# Substitutions in an antibody Fv designed against bacterial glutaredoxin

The target is a bacterial glutaredoxin.

Target sequence: MKAIKVYTKDYCPYCTRAKALLSARNLSFEEINIEGDEAFTQKLFSQTGFRTVPQIFIGEDCVGGYTELASLDQEGKLLPMVSGD

Starting Fv, numbered sequentially along each chain: VH: QVQLLESGGGLVQPGGSLRLSCAASGFTFSNSYLSWVRQAPGKGLEWVSGILVNPGSTYYADSVKGRFTISRDNSKNTLYLQMNSLRAEDTAVYYCARGRVTLEITATADYWGQGTLVTVSS VL: QSVLTQPPSASGTPGQRVTISCSGSSSNFGKLLVSWYQQLPGTAPKLLIYKNDKRPSGVPDRFSGSKSGTSASLAISGLQSEDEADYYCSASADDDNKAVFGGGTKLTVL

Predicted complex (target, then binder):
Amino acid sequence: MKAIKVYTKDYCPYCTRAKALLSARNLSFEEINIEGDEAFTQKLFSQTGFRTVPQIFIGEDCVGGYTELASLDQEGKLLPMVSGD
Amino acid sequence: QVQLLESGGGLVQPGGSLRLSCAASGFTFSNSYLSWVRQAPGKGLEWVSGILVNPGSTYYADSVKGRFTISRDNSKNTLYLQMNSLRAEDTAVYYCARGRVTLEITATADYWGQGTLVTVSS
Amino acid sequence: QSVLTQPPSASGTPGQRVTISCSGSSSNFGKLLVSWYQQLPGTAPKLLIYKNDKRPSGVPDRFSGSKSGTSASLAISGLQSEDEADYYCSASADDDNKAVFGGGTKLTVL
Repeated sequence: MKAIKVYTKDYCPYCTRAKALLSARNLSFEEINIEGDEAFTQKLFSQTGFRTVPQIFIGEDCVGGYTELASLDQEGKLLPMVSGD
Repeated sequence: QVQLLESGGGLVQPGGSLRLSCAASGFTFSNSYLSWVRQAPGKGLEWVSGILVNPGSTYYADSVKGRFTISRDNSKNTLYLQMNSLRAEDTAVYYCARGRVTLEITATADYWGQGTLVTVSS
Repeated sequence: QSVLTQPPSASGTPGQRVTISCSGSSSNFGKLLVSWYQQLPGTAPKLLIYKNDKRPSGVPDRFSGSKSGTSASLAISGLQSEDEADYYCSASADDDNKAVFGGGTKLTVL
């Protein structure tokens, strides 16, 4: 099972929805709140190309934000990706 | 079963234009780093261009800057390379490649297409 | 402005261990992550090693990578005739999302 990381900020409804989706699938994750860390925020945004939170990583790979996570789940691809299938 | 299928290569005269396409399947296209790498006949690999998930985040080798434009259409899972002002030295097999989107500094292409030949000759 | 230098050729006999070097020209090379690719005749390149020493799934463990200082190495143990190919190293250039390739090494299995 690959580790899941969710990068978040304060007062972030899509962050809440992403965490709820992962919990509903019984997937453990590490939440990393980046509020106030401008240097890391700049690195995260430049390396992934996404400009908002949440940003969700399965293993080392960024899968995007809530919209991308929800699409993976709706297509039945989320659980296989986490298991490495 | 990641697949990358290049097309659009062919014979073109110097100064001409050509648009390459790379049709992708078997992975989430919209959040992948994508690139073009070329290989002139009998020569080594040369990185040409790359694009992040944000269409405005594009990168070019100095040898093609101003002449080539990389773009992507996430709704069609397709990567493009518009090549203008073509020169004889642009003759090569052009490969489409997928890179990982990670937090570490890396220039890794984990999947490659089979390539499409571009010949720039009179 | 990185340049990656590889020997143009290498050779070995079946069962031997061979190494292929990749030298960086920039002071930043020690911080870069090196990838290695195999290109069999008439085929597209294939990733062998990433992040200096990691193998993707499906790559045999007789392929290994290492990096020290300004140099990286690909090692092939138990050399086989099907290992005859061109081998390229790669790393970041001036930007996280730009790449540079070494000139390539033609490996001959005698």

All structures and outcomes here come from computational prediction, and none is measured in an experiment.

## 1. Heavy Leu52Ala and Leu103Phe

With heavy Leu52Ala and Leu103Phe, the modelled interaction gets weaker. Heavy Leu103 originally sits against a hydrophobic patch of target Tyr7, Phe40, Leu44 and Phe57, while heavy Leu52 only grazes target residues 46 to 49. The variant cannot be placed reliably, so its contacts are unknown, but a rigid ring may fit the patch poorly.

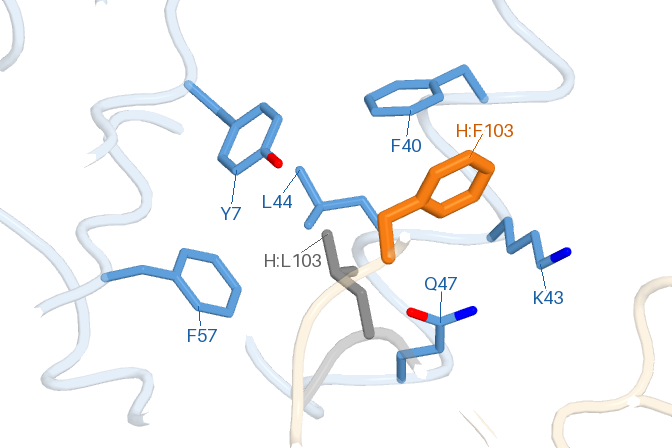
Heavy Leu103Phe near target Tyr7, Phe40, Leu44 and Phe57, with the old side chain gray, the new one orange and target residues blue. Here and below, any dashes link polar atoms that lie close in one sampled model; some don't hold up in repeat predictions, and the text doesn't count them.

## 2. Light Lys51Arg and Asp96Ser

Light Lys51Arg and Asp96Ser leave the modelled interaction about the same and are not kept. Arginine preserves the lysine's salt bridge to target Glu60 and adds packing there, while serine drops the aspartate's hydrogen bond to target Gln47. Heavy Arg100 loses its own bridge to target Glu60, suggesting that the two arginines compete for one carboxylate.

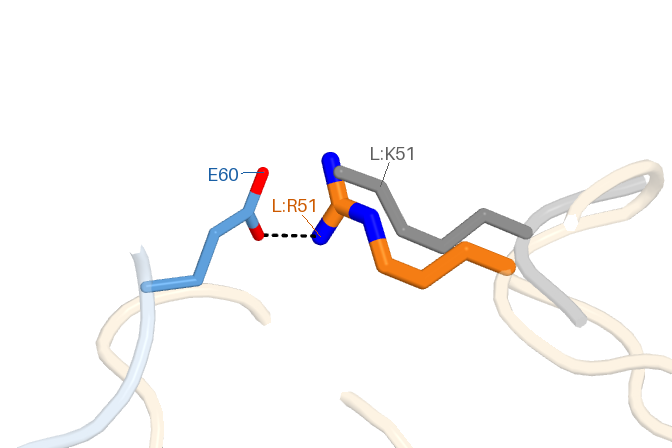
Light Lys51Arg beside target Glu60.

## 3. Heavy Val101Met and Leu103Pro

Heavy Val101Met with Leu103Pro weakens the modelled interaction. The valine lies against target Thr48 and Cys62 and pairs with the latter through a backbone hydrogen bond. No dependable structure emerges for the variant. Proline could distort this CDR-H3 loop and leave the hydrophobic patch underfilled, though methionine may also contribute.

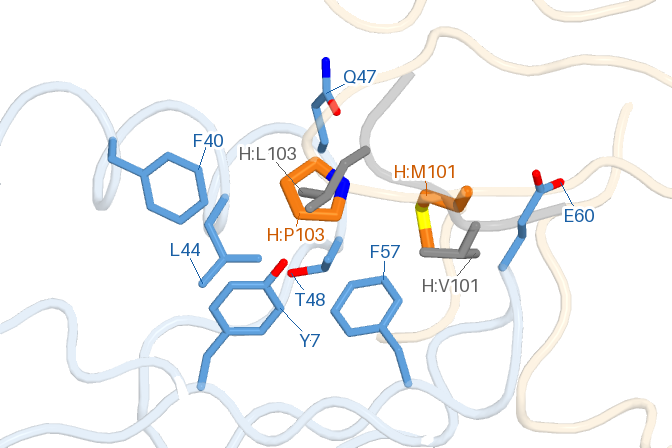
Heavy Val101Met and Leu103Pro with target Phe40, Leu44, Thr48 and Phe57.

## 4. Heavy Asn31Val and Thr102Tyr

Pairing heavy Asn31Val with Thr102Tyr makes the modelled interaction weaker. The asparagine touches target Phe50 and Val63 and hydrogen bonds to the Val63 backbone, and the threonine rests on target Glu60. A valine side chain cannot make that bond and tyrosine needs much more room, but with the new arrangement uncertain, neither can be singled out.

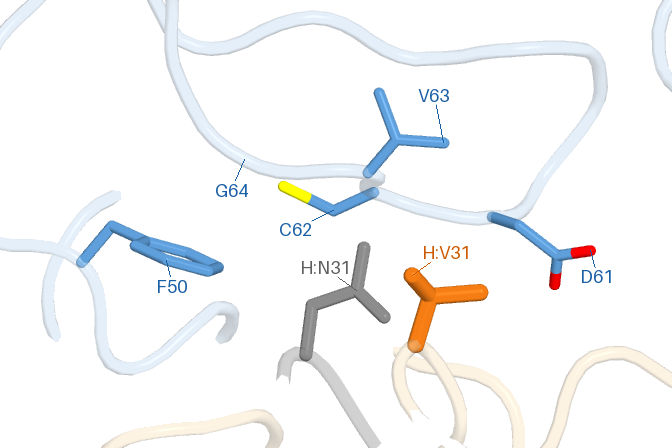
Heavy Asn31Val near target Phe50 and Val63.

## 5. Heavy Leu103Ile and Glu104Ile

After heavy Leu103Ile and Glu104Ile, the modelled interaction is far weaker, and the complex is poorly defined. Heavy Glu104 lies near the like charge of target Glu60, so removing it could ease repulsion. Any such benefit is outweighed, perhaps because adjacent β-branched residues strain the loop at the hydrophobic patch.

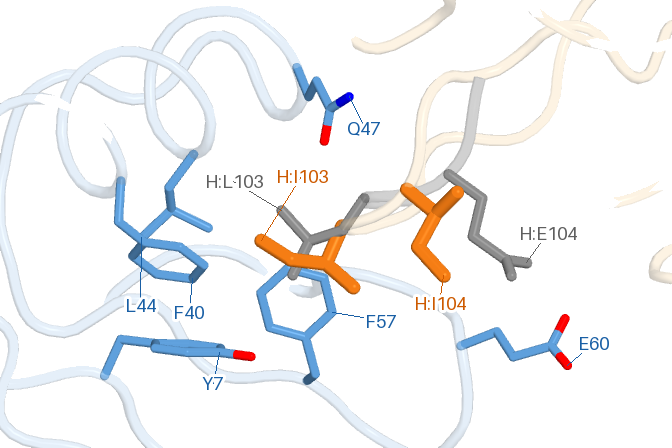
Heavy Leu103Ile and Glu104Ile with target Phe40, Leu44, Phe57 and Glu60.

## 6. Heavy Leu103Phe

Heavy Leu103Phe alone gives a weaker modelled interaction, with no trustworthy placement on the target. This substitution is therefore enough to cause a loss without its partner from step 1. Although the target patch is rich in aromatic rings, it appears to select for leucine's shape as well as its hydrophobicity.

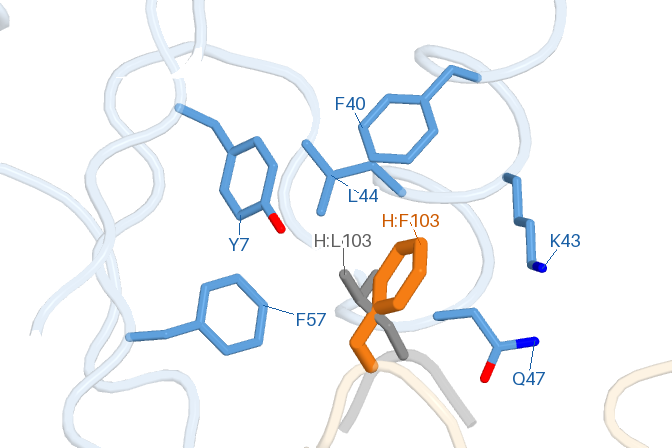
Heavy Leu103Phe among target Tyr7, Phe40, Leu44 and Phe57.

## 7. Light Asp96Ser

With light Asp96Ser alone, the modelled interaction gets stronger, and this variant replaces the starting design as the running best. The aspartate hydrogen bonds to target Gln47, whereas serine makes no persistent contact, so the contacts do not explain the gain. The comparison with step 2 suggests that light Lys51Arg offsets the benefit there.

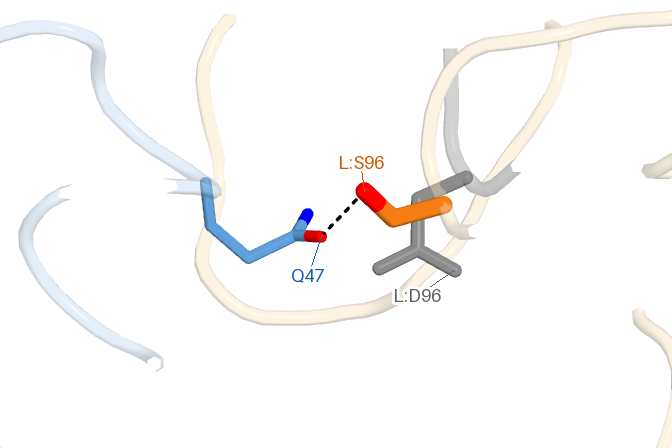
Light Asp96Ser beside target Gln47.

## 8. Heavy Thr102Ser and Leu103Trp

Heavy Thr102Ser and Leu103Trp together weaken the modelled interaction. In the running best, the threonine meets target Glu60 and the leucine meets target Leu44 and Phe57. The new contacts are unresolved. Tryptophan may be too bulky, consistent with the phenylalanine result, but the loss of threonine's methyl group could also matter.

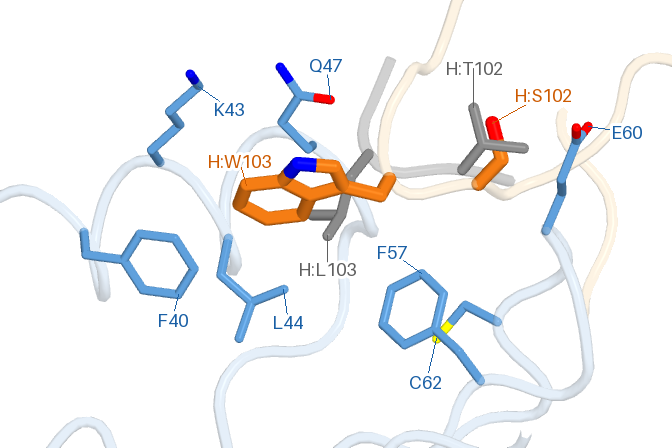
Heavy Thr102Ser and Leu103Trp with target Leu44, Phe57 and Glu60.

## 9. Heavy Thr102Asn

The single substitution heavy Thr102Asn makes the modelled interaction much weaker and leaves the Fv without a reliable position. Threonine's packing against target Glu60 looks modest for so large an effect. Its compact, branched side chain may also shape the loop between heavy Val101 and Leu103.

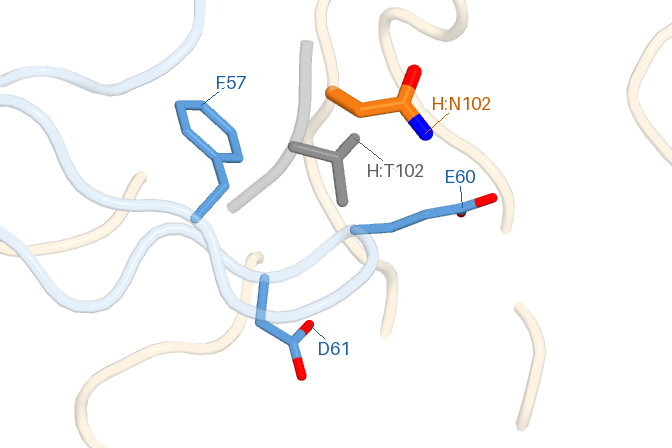
Heavy Thr102Asn near target Phe57, Glu60 and Asp61.

## 10. Heavy Arg100Leu

Heavy Arg100Leu sharply weakens the modelled interaction. Arginine forms salt bridges with target Glu60 and Asp61, which leucine cannot do. The variant's geometry is uncertain, but the likely cost is a nonpolar group replacing the positive partner of these acidic residues.

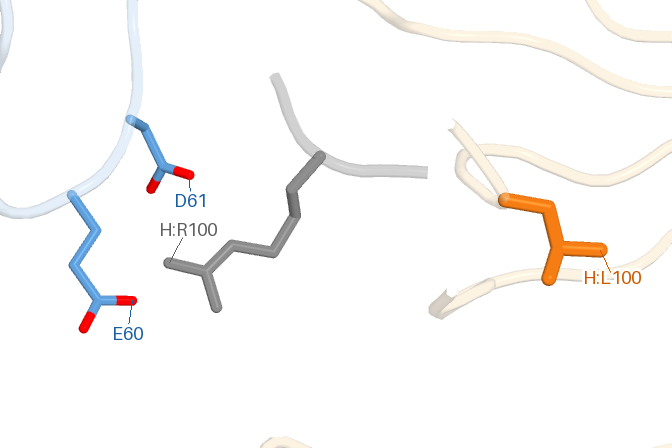
Heavy Arg100Leu, overlaid on the earlier design's pose, beside target Glu60 and Asp61.

## 11. Heavy Arg100Lys and Thr102Val

Under heavy Arg100Lys and Thr102Val, the modelled interaction gets far weaker, and no convincing complex is predicted. Lysine keeps the charge but may not span target Glu60 and Asp61 as arginine does. Valine keeps the shape of the threonine beside target Glu60 but lacks its hydroxyl. Either difference, or both, could be responsible.

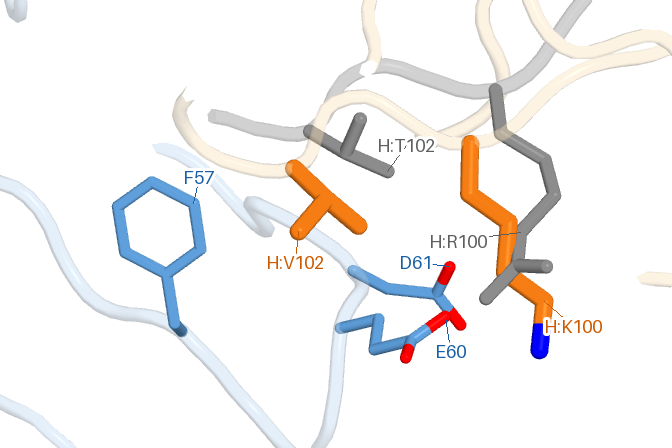
Heavy Arg100Lys and Thr102Val with target Phe57, Glu60 and Asp61.

## 12. Heavy Ser57Thr and Thr106Asn

Heavy Ser57Thr and Thr106Asn strengthen the modelled interaction, and both join the running best. Heavy position 57 goes from brushing target Gly49 and Arg51 to having no lasting contact. Heavy Asn106, unlike the threonine, hydrogen bonds to both the backbone and side chain of target Gln47, and heavy Thr102 gains a backbone hydrogen bond with the same glutamine. This network is the likelier source of the gain, though neither substitution is tested alone.

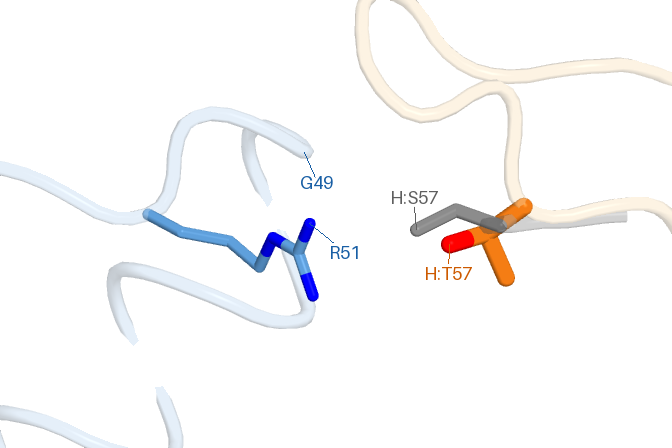
Heavy Ser57Thr near target Gly49 and Arg51.

## 13. Heavy Ile105Asn and light Ser96Asp

With heavy Ile105Asn and light Ser96Asp, the modelled interaction is essentially unchanged, so the running best stands. Heavy position 105 loses a glancing contact with target Gln47. Light Ser96, which by now hydrogen bonds to that glutamine, gives way to an aspartate that scarcely reaches it. Shifts elsewhere, including new packing of heavy Leu103 against target Phe40, may compensate.

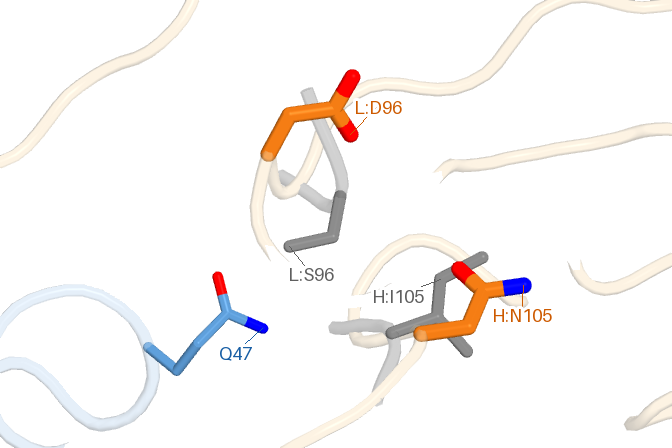
Heavy Ile105Asn and light Ser96Asp around target Gln47.

## 14. Heavy Leu52Phe

Heavy Leu52Phe leaves the modelled interaction far weaker. The ring retains leucine's packing against target Thr48 and Gly49 and extends to Gln47, but the hydrogen bonds from heavy Thr102 and Asn106 to that glutamine disappear. The added bulk seems to disrupt a polar network worth more than the extra packing.

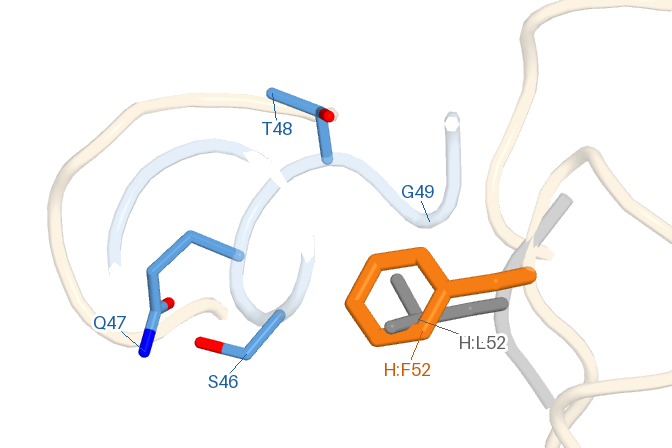
Heavy Leu52Phe against target Ser46, Gln47, Thr48 and Gly49.

## 15. Heavy Asn31Ile and light Ser96Asp

Combining heavy Asn31Ile with light Ser96Asp makes the modelled interaction stronger, and both are carried forward. Isoleucine gives up the asparagine's contact with target Phe50 and its hydrogen bond to the Val63 backbone, lying instead against target Val63 and Glu68. Light position 96 loses its hydrogen bond to target Gln47, while heavy Glu104 gains a backbone bond there and heavy Leu103 reaches target Phe40. Because the light substitution brings no net gain in step 13, isoleucine's packing is the more plausible cause, although it is not isolated.

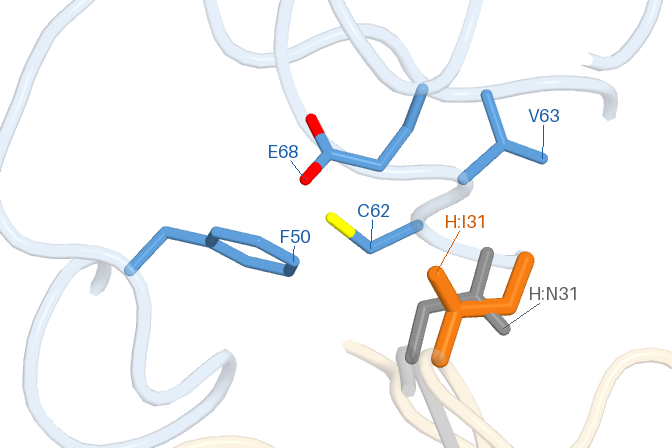
Heavy Asn31Ile with target Phe50, Val63 and Glu68.

## 16. Heavy Ile31Leu and Leu103Val

Heavy Ile31Leu with Leu103Val greatly weakens the modelled interaction, and the new contacts cannot be assigned. The shorter valine may fail to reach target Phe40, Leu44 and Phe57 as leucine does. Altered branching at heavy position 31 could also disturb the fit against target Val63 and Glu68.

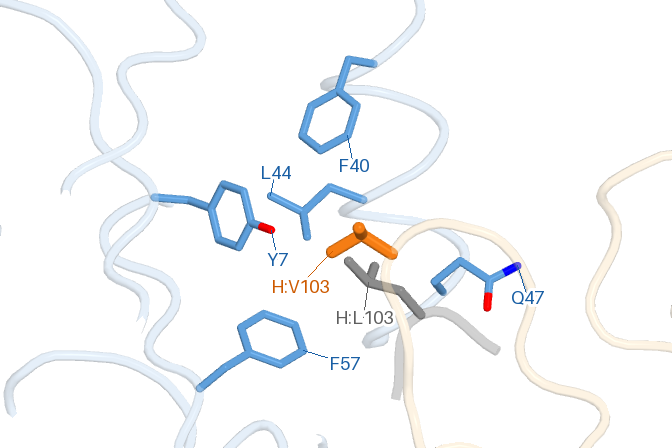
Heavy Leu103Val near target Phe40, Leu44 and Phe57.

## Final design and target preferences

The best design overall comes from step 15, and its modelled interaction is far stronger than that of the start. It carries heavy Asn31Ile, Ser57Thr and Thr106Asn, with the light chain back at its original sequence.

Final Fv: VH: QVQLLESGGGLVQPGGSLRLSCAASGFTFSISYLSWVRQAPGKGLEWVSGILVNPGTTYYADSVKGRFTISRDNSKNTLYLQMNSLRAEDTAVYYCARGRVTLEINATADYWGQGTLVTVSS VL: QSVLTQPPSASGTPGQRVTISCSGSSSNFGKLLVSWYQQLPGTAPKLLIYKNDKRPSGVPDRFSGSKSGTSASLAISGLQSEDEADYYCSASADDDNKAVFGGGTKLTVL

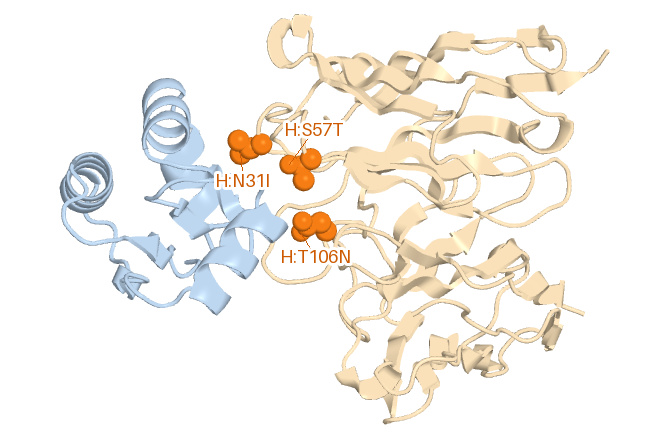
The final complex, with the target pale blue, the binder pale orange and side chains that differ from the start as orange spheres.

The predictions favor an interface built on CDR-H3. Heavy Arg100 and light Lys51 supply positive charge to target Asp61 and Glu60, respectively. Heavy Val101 offers compact packing and a backbone bond to target Cys62, heavy position 102 prefers threonine, and heavy Leu103 fits the patch of target Phe40, Leu44 and Phe57. Around this core, the favored design has an amide at heavy position 106 to hydrogen bond with target Gln47, isoleucine at heavy 31 against target Val63, and medium or small aliphatic side chains at heavy 52 and 53 along target residues 47 to 50.

The predictions most clearly disfavor leucine at heavy 100, asparagine at heavy 102 and phenylalanine at heavy 52 or 103. Every variant that alters heavy positions 100 to 103 is modelled as weaker, even when the substitutions are conservative, so the favored course is to preserve that stretch and refine its surroundings without crowding target Gln47.